An antibody Fv against an ALF repeat-containing protein

We start with an antibody Fv whose two chains rest against a largely helical patch of an ALF repeat-containing protein from Streptomyces monomycini. Every structure and outcome here comes from structure prediction, and nobody has measured binding.

The target, possibly one domain of the protein: MAGLLGTGPAIAAESADPGDAARRRSLVLDYWTVGGAGVKAAAEQALTGSDEDVDRFFAEKGSLAYDDNYVVASRMIGAGGPAVREAAKTALKASKRDNPEPLSTFLQDGWQAPLRQDNEVEASKVINFGGYG

The starting design: VH: EVQLQESGPSLVKPSQTLSLTCSVTGDSVTDLDRSWIRKFPGNKLEYMGYINLNGYTNYHPSLKSRISITRDTSKNQYYLQLNSVTTEDTATYYCASGQPFVWGAGTTVTVSS VL: DIVLTQSPATLSVTPGDSVSLSCRASQSIGDYLHWYQQKSHESPRLLIKYASIRASGIPSRFSGSGSGTDFTLSINSVETEDFGMYFCQQDLFPPLTFGGGTKLEIK

Numbering runs sequentially along each chain. Binder residues are marked HC or LC, for heavy and light chain; unmarked residues are the target's.

On the heavy side, HC Asp31 forms a salt bridge with Lys93, while HC Asp33 and HC Asn52 meet Tyr70. HC Leu53 lies against Lys89, Leu92 and Lys93, HC Asn54 hydrogen-bonds to Tyr66, and HC Tyr56 covers the loop residues Lys96 and Arg97. On the light side, LC Asp31, LC Tyr32 and LC Tyr50 gather around Arg75, and LC Leu92 and LC Phe93 sit by Ala37.

Mutant 1. Predicted affinity for HC Q99N with LC Y50W goes up, and this becomes the current lead. LC Trp50 keeps the tyrosine's contact with Arg75 and, in this model, reaches Gly78 and Ala79 too. HC Asn99 only grazes Ser74 and Gly78, as the glutamine did. The broader ring plausibly covers the helix better, though the two mutations arrive together.

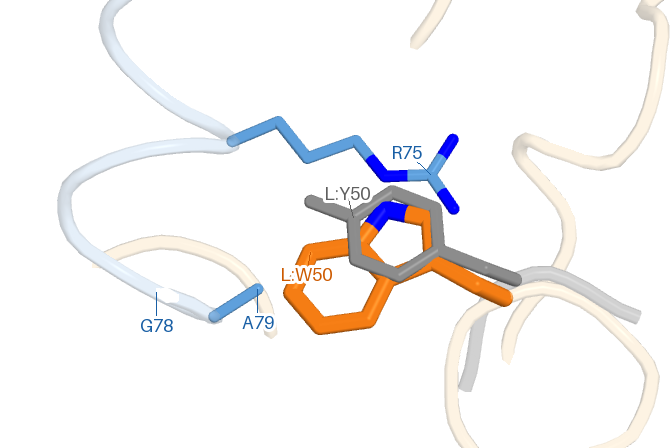
LC Y50W beside Arg75, Gly78 and Ala79, with the old side chain gray, the new one orange and target residues blue. Here and below, any dashes link polar atoms that lie close in one sampled model; only those that persist from model to model count as bonds in the text.

Mutant 2. Checked in silico, HC N52R/P100Y/F101L looks like an upgrade, and it takes over as the current lead. HC Arg52 still leans on Tyr70 and adds a salt bridge to Asp67, despite the like charge of Arg97 nearby. HC Tyr100 brushes Gly78, and HC Leu101 makes no lasting contact. Elsewhere, the HC Leu53 backbone gains a hydrogen bond to Tyr70 and HC Asp31 reaches Lys89, while HC Asn54 loses its bond to the Leu92 backbone. The new charge pair is the likeliest explanation, but it is not isolated.

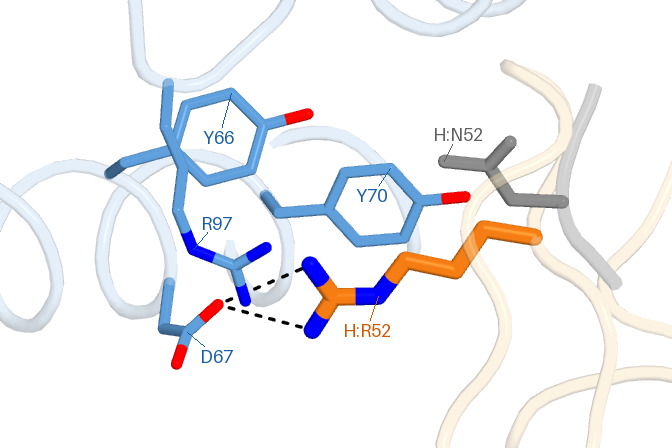
HC N52R among Tyr66, Asp67, Tyr70 and Arg97.

Mutant 3. Against the target, HC G55D with LC W50Y is predicted to perform worse than the current lead, which we keep. HC position 55 stays off the target with either residue, and LC Tyr50 still meets Arg75. HC Tyr56, however, loses its hydrogen bond to the Arg97 backbone. Replacing glycine may strain that loop, or the smaller light-chain ring may be the cost.

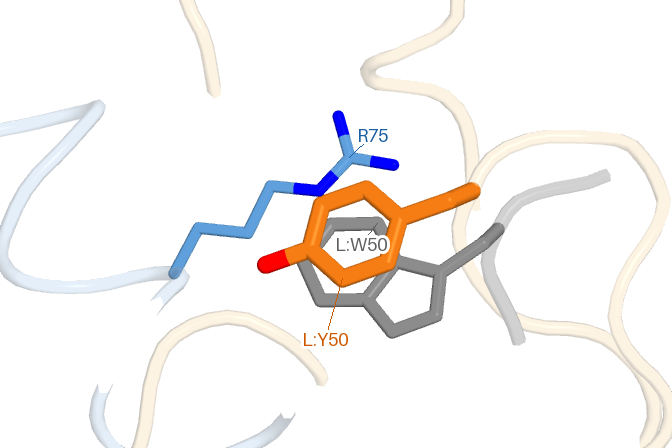
LC W50Y next to Arg75.

Mutant 4. Predicted affinity for HC L32Q with LC W50Y goes down, so neither mutation is kept. HC Leu32 rests against Ile77, and the polar glutamine gives up that hydrophobic contact. HC Asn99 picks up a bond to the Ser74 backbone, apparently too little to compensate. Both returns to LC Tyr50 fare worse, which hints at a preference for tryptophan, although each has a companion mutation.

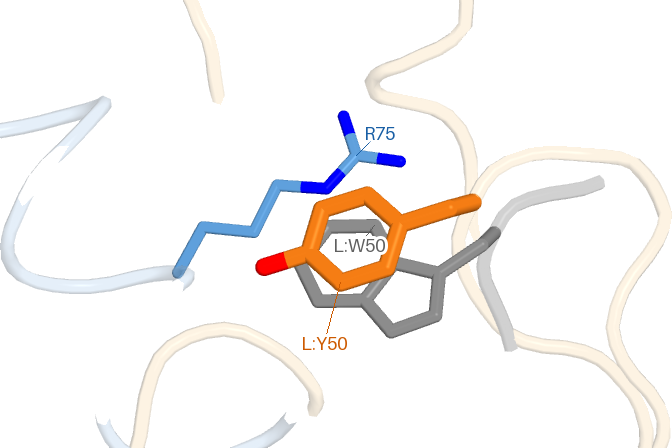
LC W50Y and the target's Arg75.

Mutant 5. In silico, HC D31Y with LC Y32F/L92F looks like a major downgrade. The model cannot place this Fv reliably, so we reason from the current lead. There, HC Asp31 pairs with both Lys89 and Lys93, and tyrosine has no charge to offer them. The light chain also loses a hydroxyl near Val71 and Arg75 and gains bulk by Ala37.

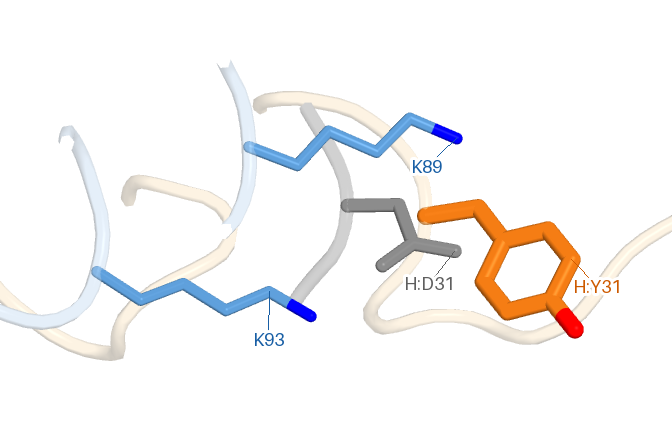
HC D31Y near Lys89 and Lys93, with the mutant laid onto the earlier design's pose.

Mutant 6. HC L32D with LC D31R is predicted to perform far worse than the current lead, and its placement is uncertain. LC Asp31 normally forms a salt bridge with Arg75, so arginine would turn attraction into repulsion. HC Asp32 would meanwhile put a charge against hydrophobic Ile77. Either could be enough.

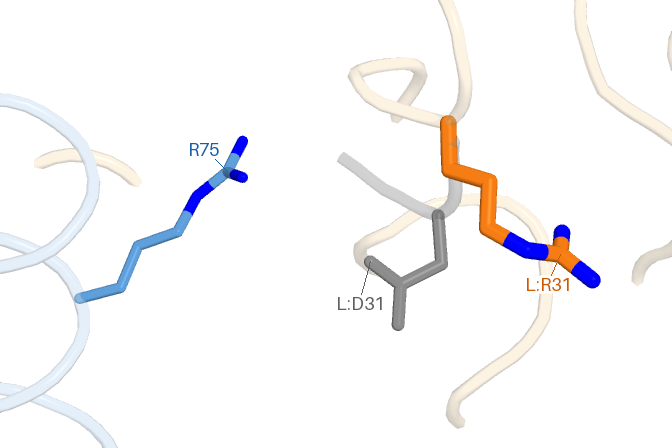
LC D31R with Arg75.

Mutant 7. Predicted affinity for HC L53Y/Y56F with LC Y32E drops sharply, and no dependable pose emerges. In the current lead, HC Leu53 nestles against Leu92 and two lysines, where tyrosine may be too large. HC Phe56 would lack a hydroxyl beside the Arg97 loop, and LC Glu32 would take a ring away from Val71 and Arg75.

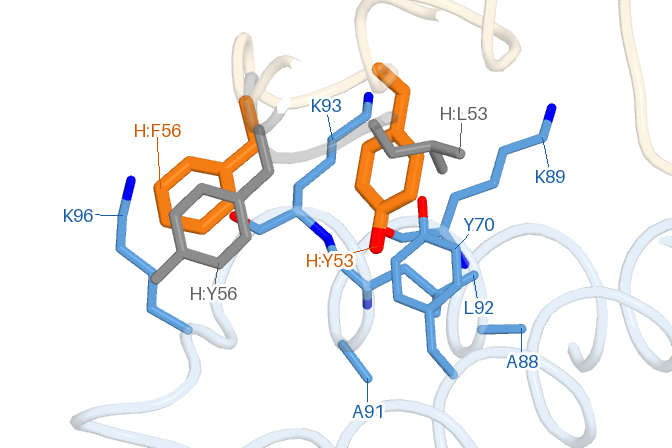
HC L53Y/Y56F near Tyr70, Lys89, Leu92, Lys93 and Lys96, with the mutant laid onto the earlier design's pose.

Mutant 8. Checked computationally, HC R52F with LC F93N looks like a large step down. HC Phe52 keeps the Tyr70 contact but cannot pair with Asp67. LC Phe93 spreads over Ala37, Gly38 and Ala41, whereas asparagine only skims Gly38. HC Tyr56 also loses its bond to the Arg97 backbone. Weakening both chains' contacts at once probably explains the size of the loss.

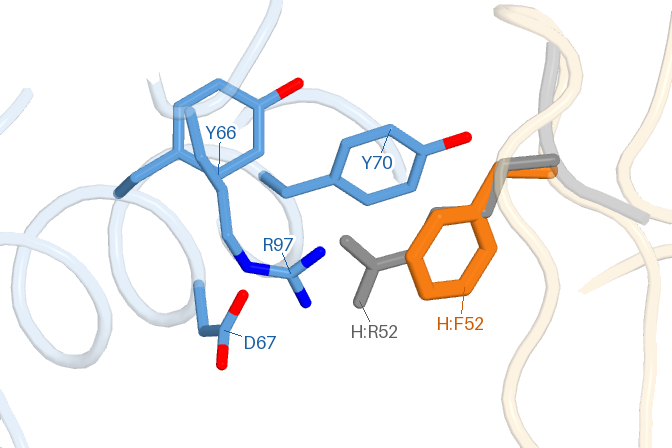
HC R52F among Tyr66, Asp67, Tyr70 and Arg97.

Mutant 9. HC N54W with LC Q27Y/D31H is modelled as performing much worse than the current lead. The pose shifts, and HC Trp54 lands on Ser63, without the asparagine's hydrogen bonds to Tyr66 and the Ser95 backbone. LC His31 touches Val71 instead of pairing with Arg75, and LC Tyr27 trades a glancing contact with Ala41 for one with Glu44. HC Asp31 loses its Lys93 salt bridge too. Tryptophan may simply not fit the asparagine's niche.

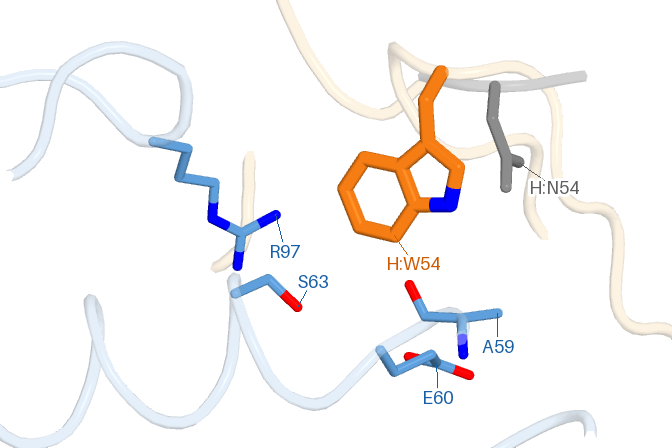
HC N54W with Ala59, Glu60, Ser63 and Arg97, showing the old binder laid onto the new pose.

Mutant 10. Predicted affinity for HC Y56E with LC Y32H stays about the same, so the current lead stands. HC Glu56 gives up the ring's contact with Lys96 and Arg97, but keeps a bond to the Arg97 backbone and adds one to Tyr66. LC His32 holds Val71 and exchanges Arg75 for Ala37. HC Asn99 and LC Gln27 gain hydrogen bonds to Ser74 and Gln45, while LC Phe93 leaves Ala37. Gains and losses seem to cancel.

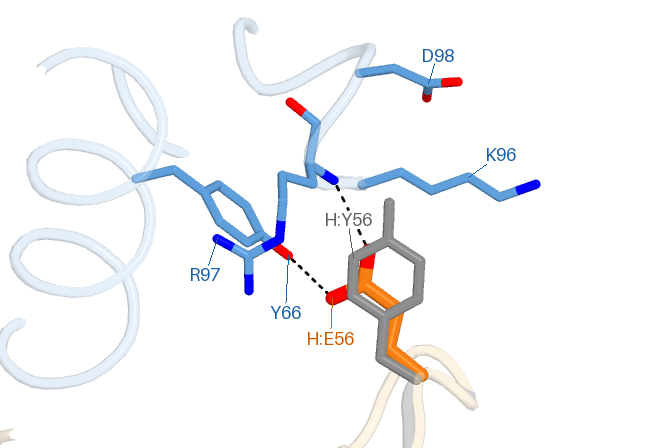
HC Y56E beside Tyr66, Lys96, Arg97 and Asp98.

Mutant 11. In silico, HC D31L/R52P with LC D91N looks like a severe downgrade, with no trustworthy placement. The heavy-chain mutations remove the charges that pair with Lys89, Lys93 and Asp67, and proline may also distort its loop. LC Asp91 has only marginal contact with Val71, so its part is unclear.

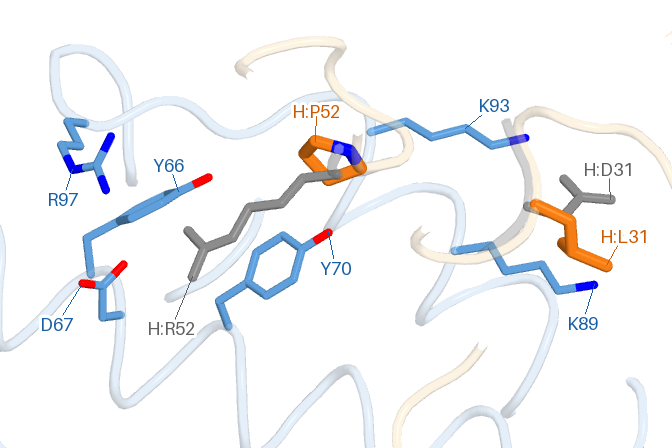
HC D31L/R52P near Asp67, Tyr70, Lys89 and Lys93, with the mutant laid onto the earlier design's pose.

Mutant 12. Against the target, HC T30P with LC Y32N/F93L is expected to fare far worse than the current lead. The model settles on no convincing arrangement. Two aromatic rings are gone, one from Val71 and Arg75 and one from the Ala37 patch. HC Thr30 hardly reaches Lys93, but proline there could disturb neighbouring HC Asp31.

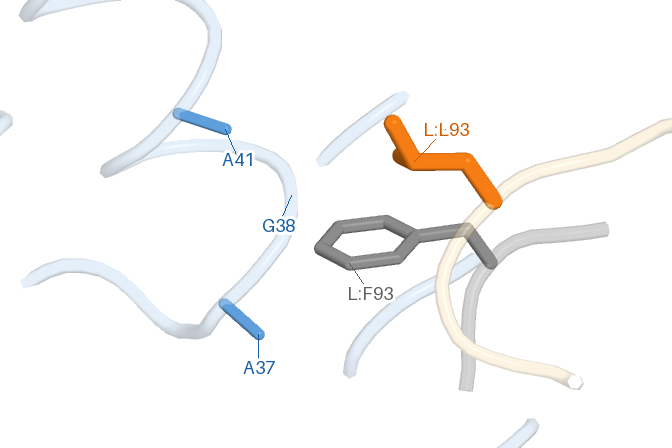
LC F93L over Ala37, Gly38 and Ala41, with the mutant laid onto the earlier design's pose.

Mutant 13. Predicted affinity for HC R52F/N54K falls steeply, and the pose is unresolved. Phenylalanine again forfeits the Asp67 salt bridge. Lysine would replace a compact hydrogen-bonding group with a long positive one beside Lys93, where repulsion seems likely.

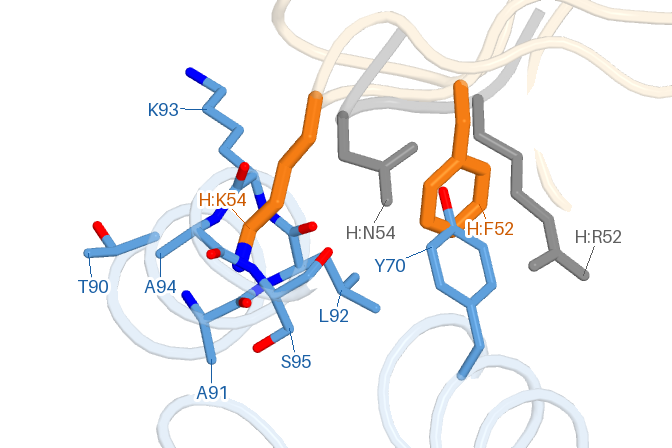
HC R52F/N54K near Tyr70, Leu92, Lys93 and Ser95, with the mutant laid onto the earlier design's pose.

Mutant 14. Checked in silico, HC T30M/L53N/Y56K looks like a substantial downgrade, again without a reliable pose. HC Asn53 would offer Leu92 little hydrophobic surface, and HC Lys56 would face positive Lys96 and Arg97. The slight contact at HC position 30 tells us little about methionine's share.

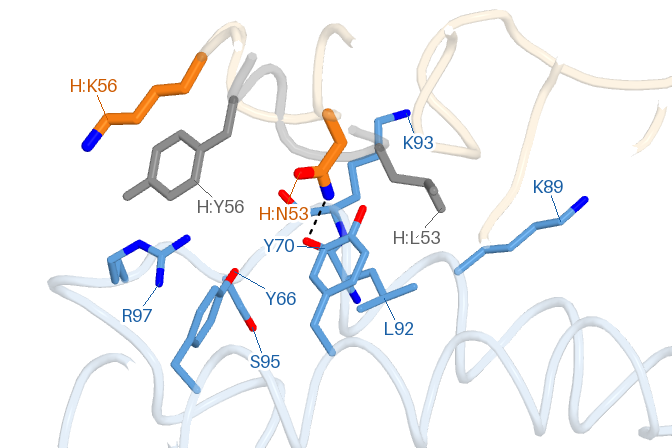
HC L53N/Y56K with Tyr66, Lys89, Leu92, Lys93 and Arg97.

The best design overall is mutant 2, carrying HC N52R/Q99N/P100Y/F101L and LC Y50W. It is predicted to be far better than the start, with moderate confidence in the modelled interface.

Its sequence: VH: EVQLQESGPSLVKPSQTLSLTCSVTGDSVTDLDRSWIRKFPGNKLEYMGYIRLNGYTNYHPSLKSRISITRDTSKNQYYLQLNSVTTEDTATYYCASGNYLVWGAGTTVTVSS VL: DIVLTQSPATLSVTPGDSVSLSCRASQSIGDYLHWYQQKSHESPRLLIKWASIRASGIPSRFSGSGSGTDFTLSINSVETEDFGMYFCQQDLFPPLTFGGGTKLEIK

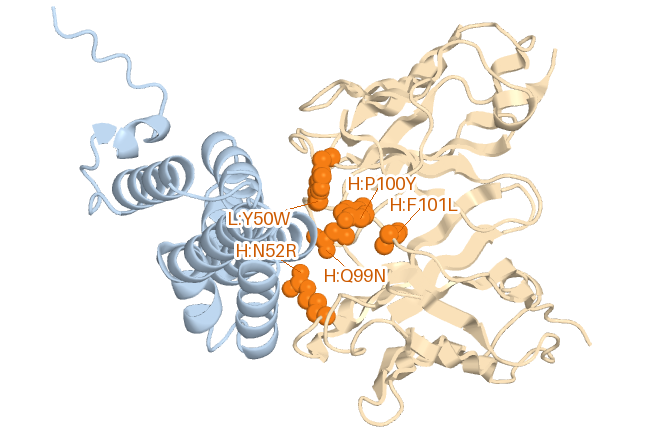
The whole final complex, with the target pale blue, the binder pale orange and side chains that differ from the start as orange spheres.

So what does this target want? Every mutant combines mutations, so the preferences at single positions are inferences. The predictions favor matched charges: aspartate at HC 31 for Lys89 and Lys93, aspartate at LC 31 for Arg75, and arginine at HC 52 for Asp67. They favor leucines at HC 32 and HC 53 against Ile77 and Leu92, a compact asparagine at HC 54, and broad rings at LC 50 and LC 93, over Arg75 and the Ala37 patch. HC Asp33 bonds to Tyr70 in the best design, but is never varied.

There is some latitude at HC 56 and LC 32, where glutamate and histidine together do about as well as the two tyrosines. The predictions argue against removing the salt bridges, making the hydrophobic contacts polar, crowding HC 53 or HC 54, and pointing new positive charges at Arg75 or the basic stretch from Lys93 to Arg97.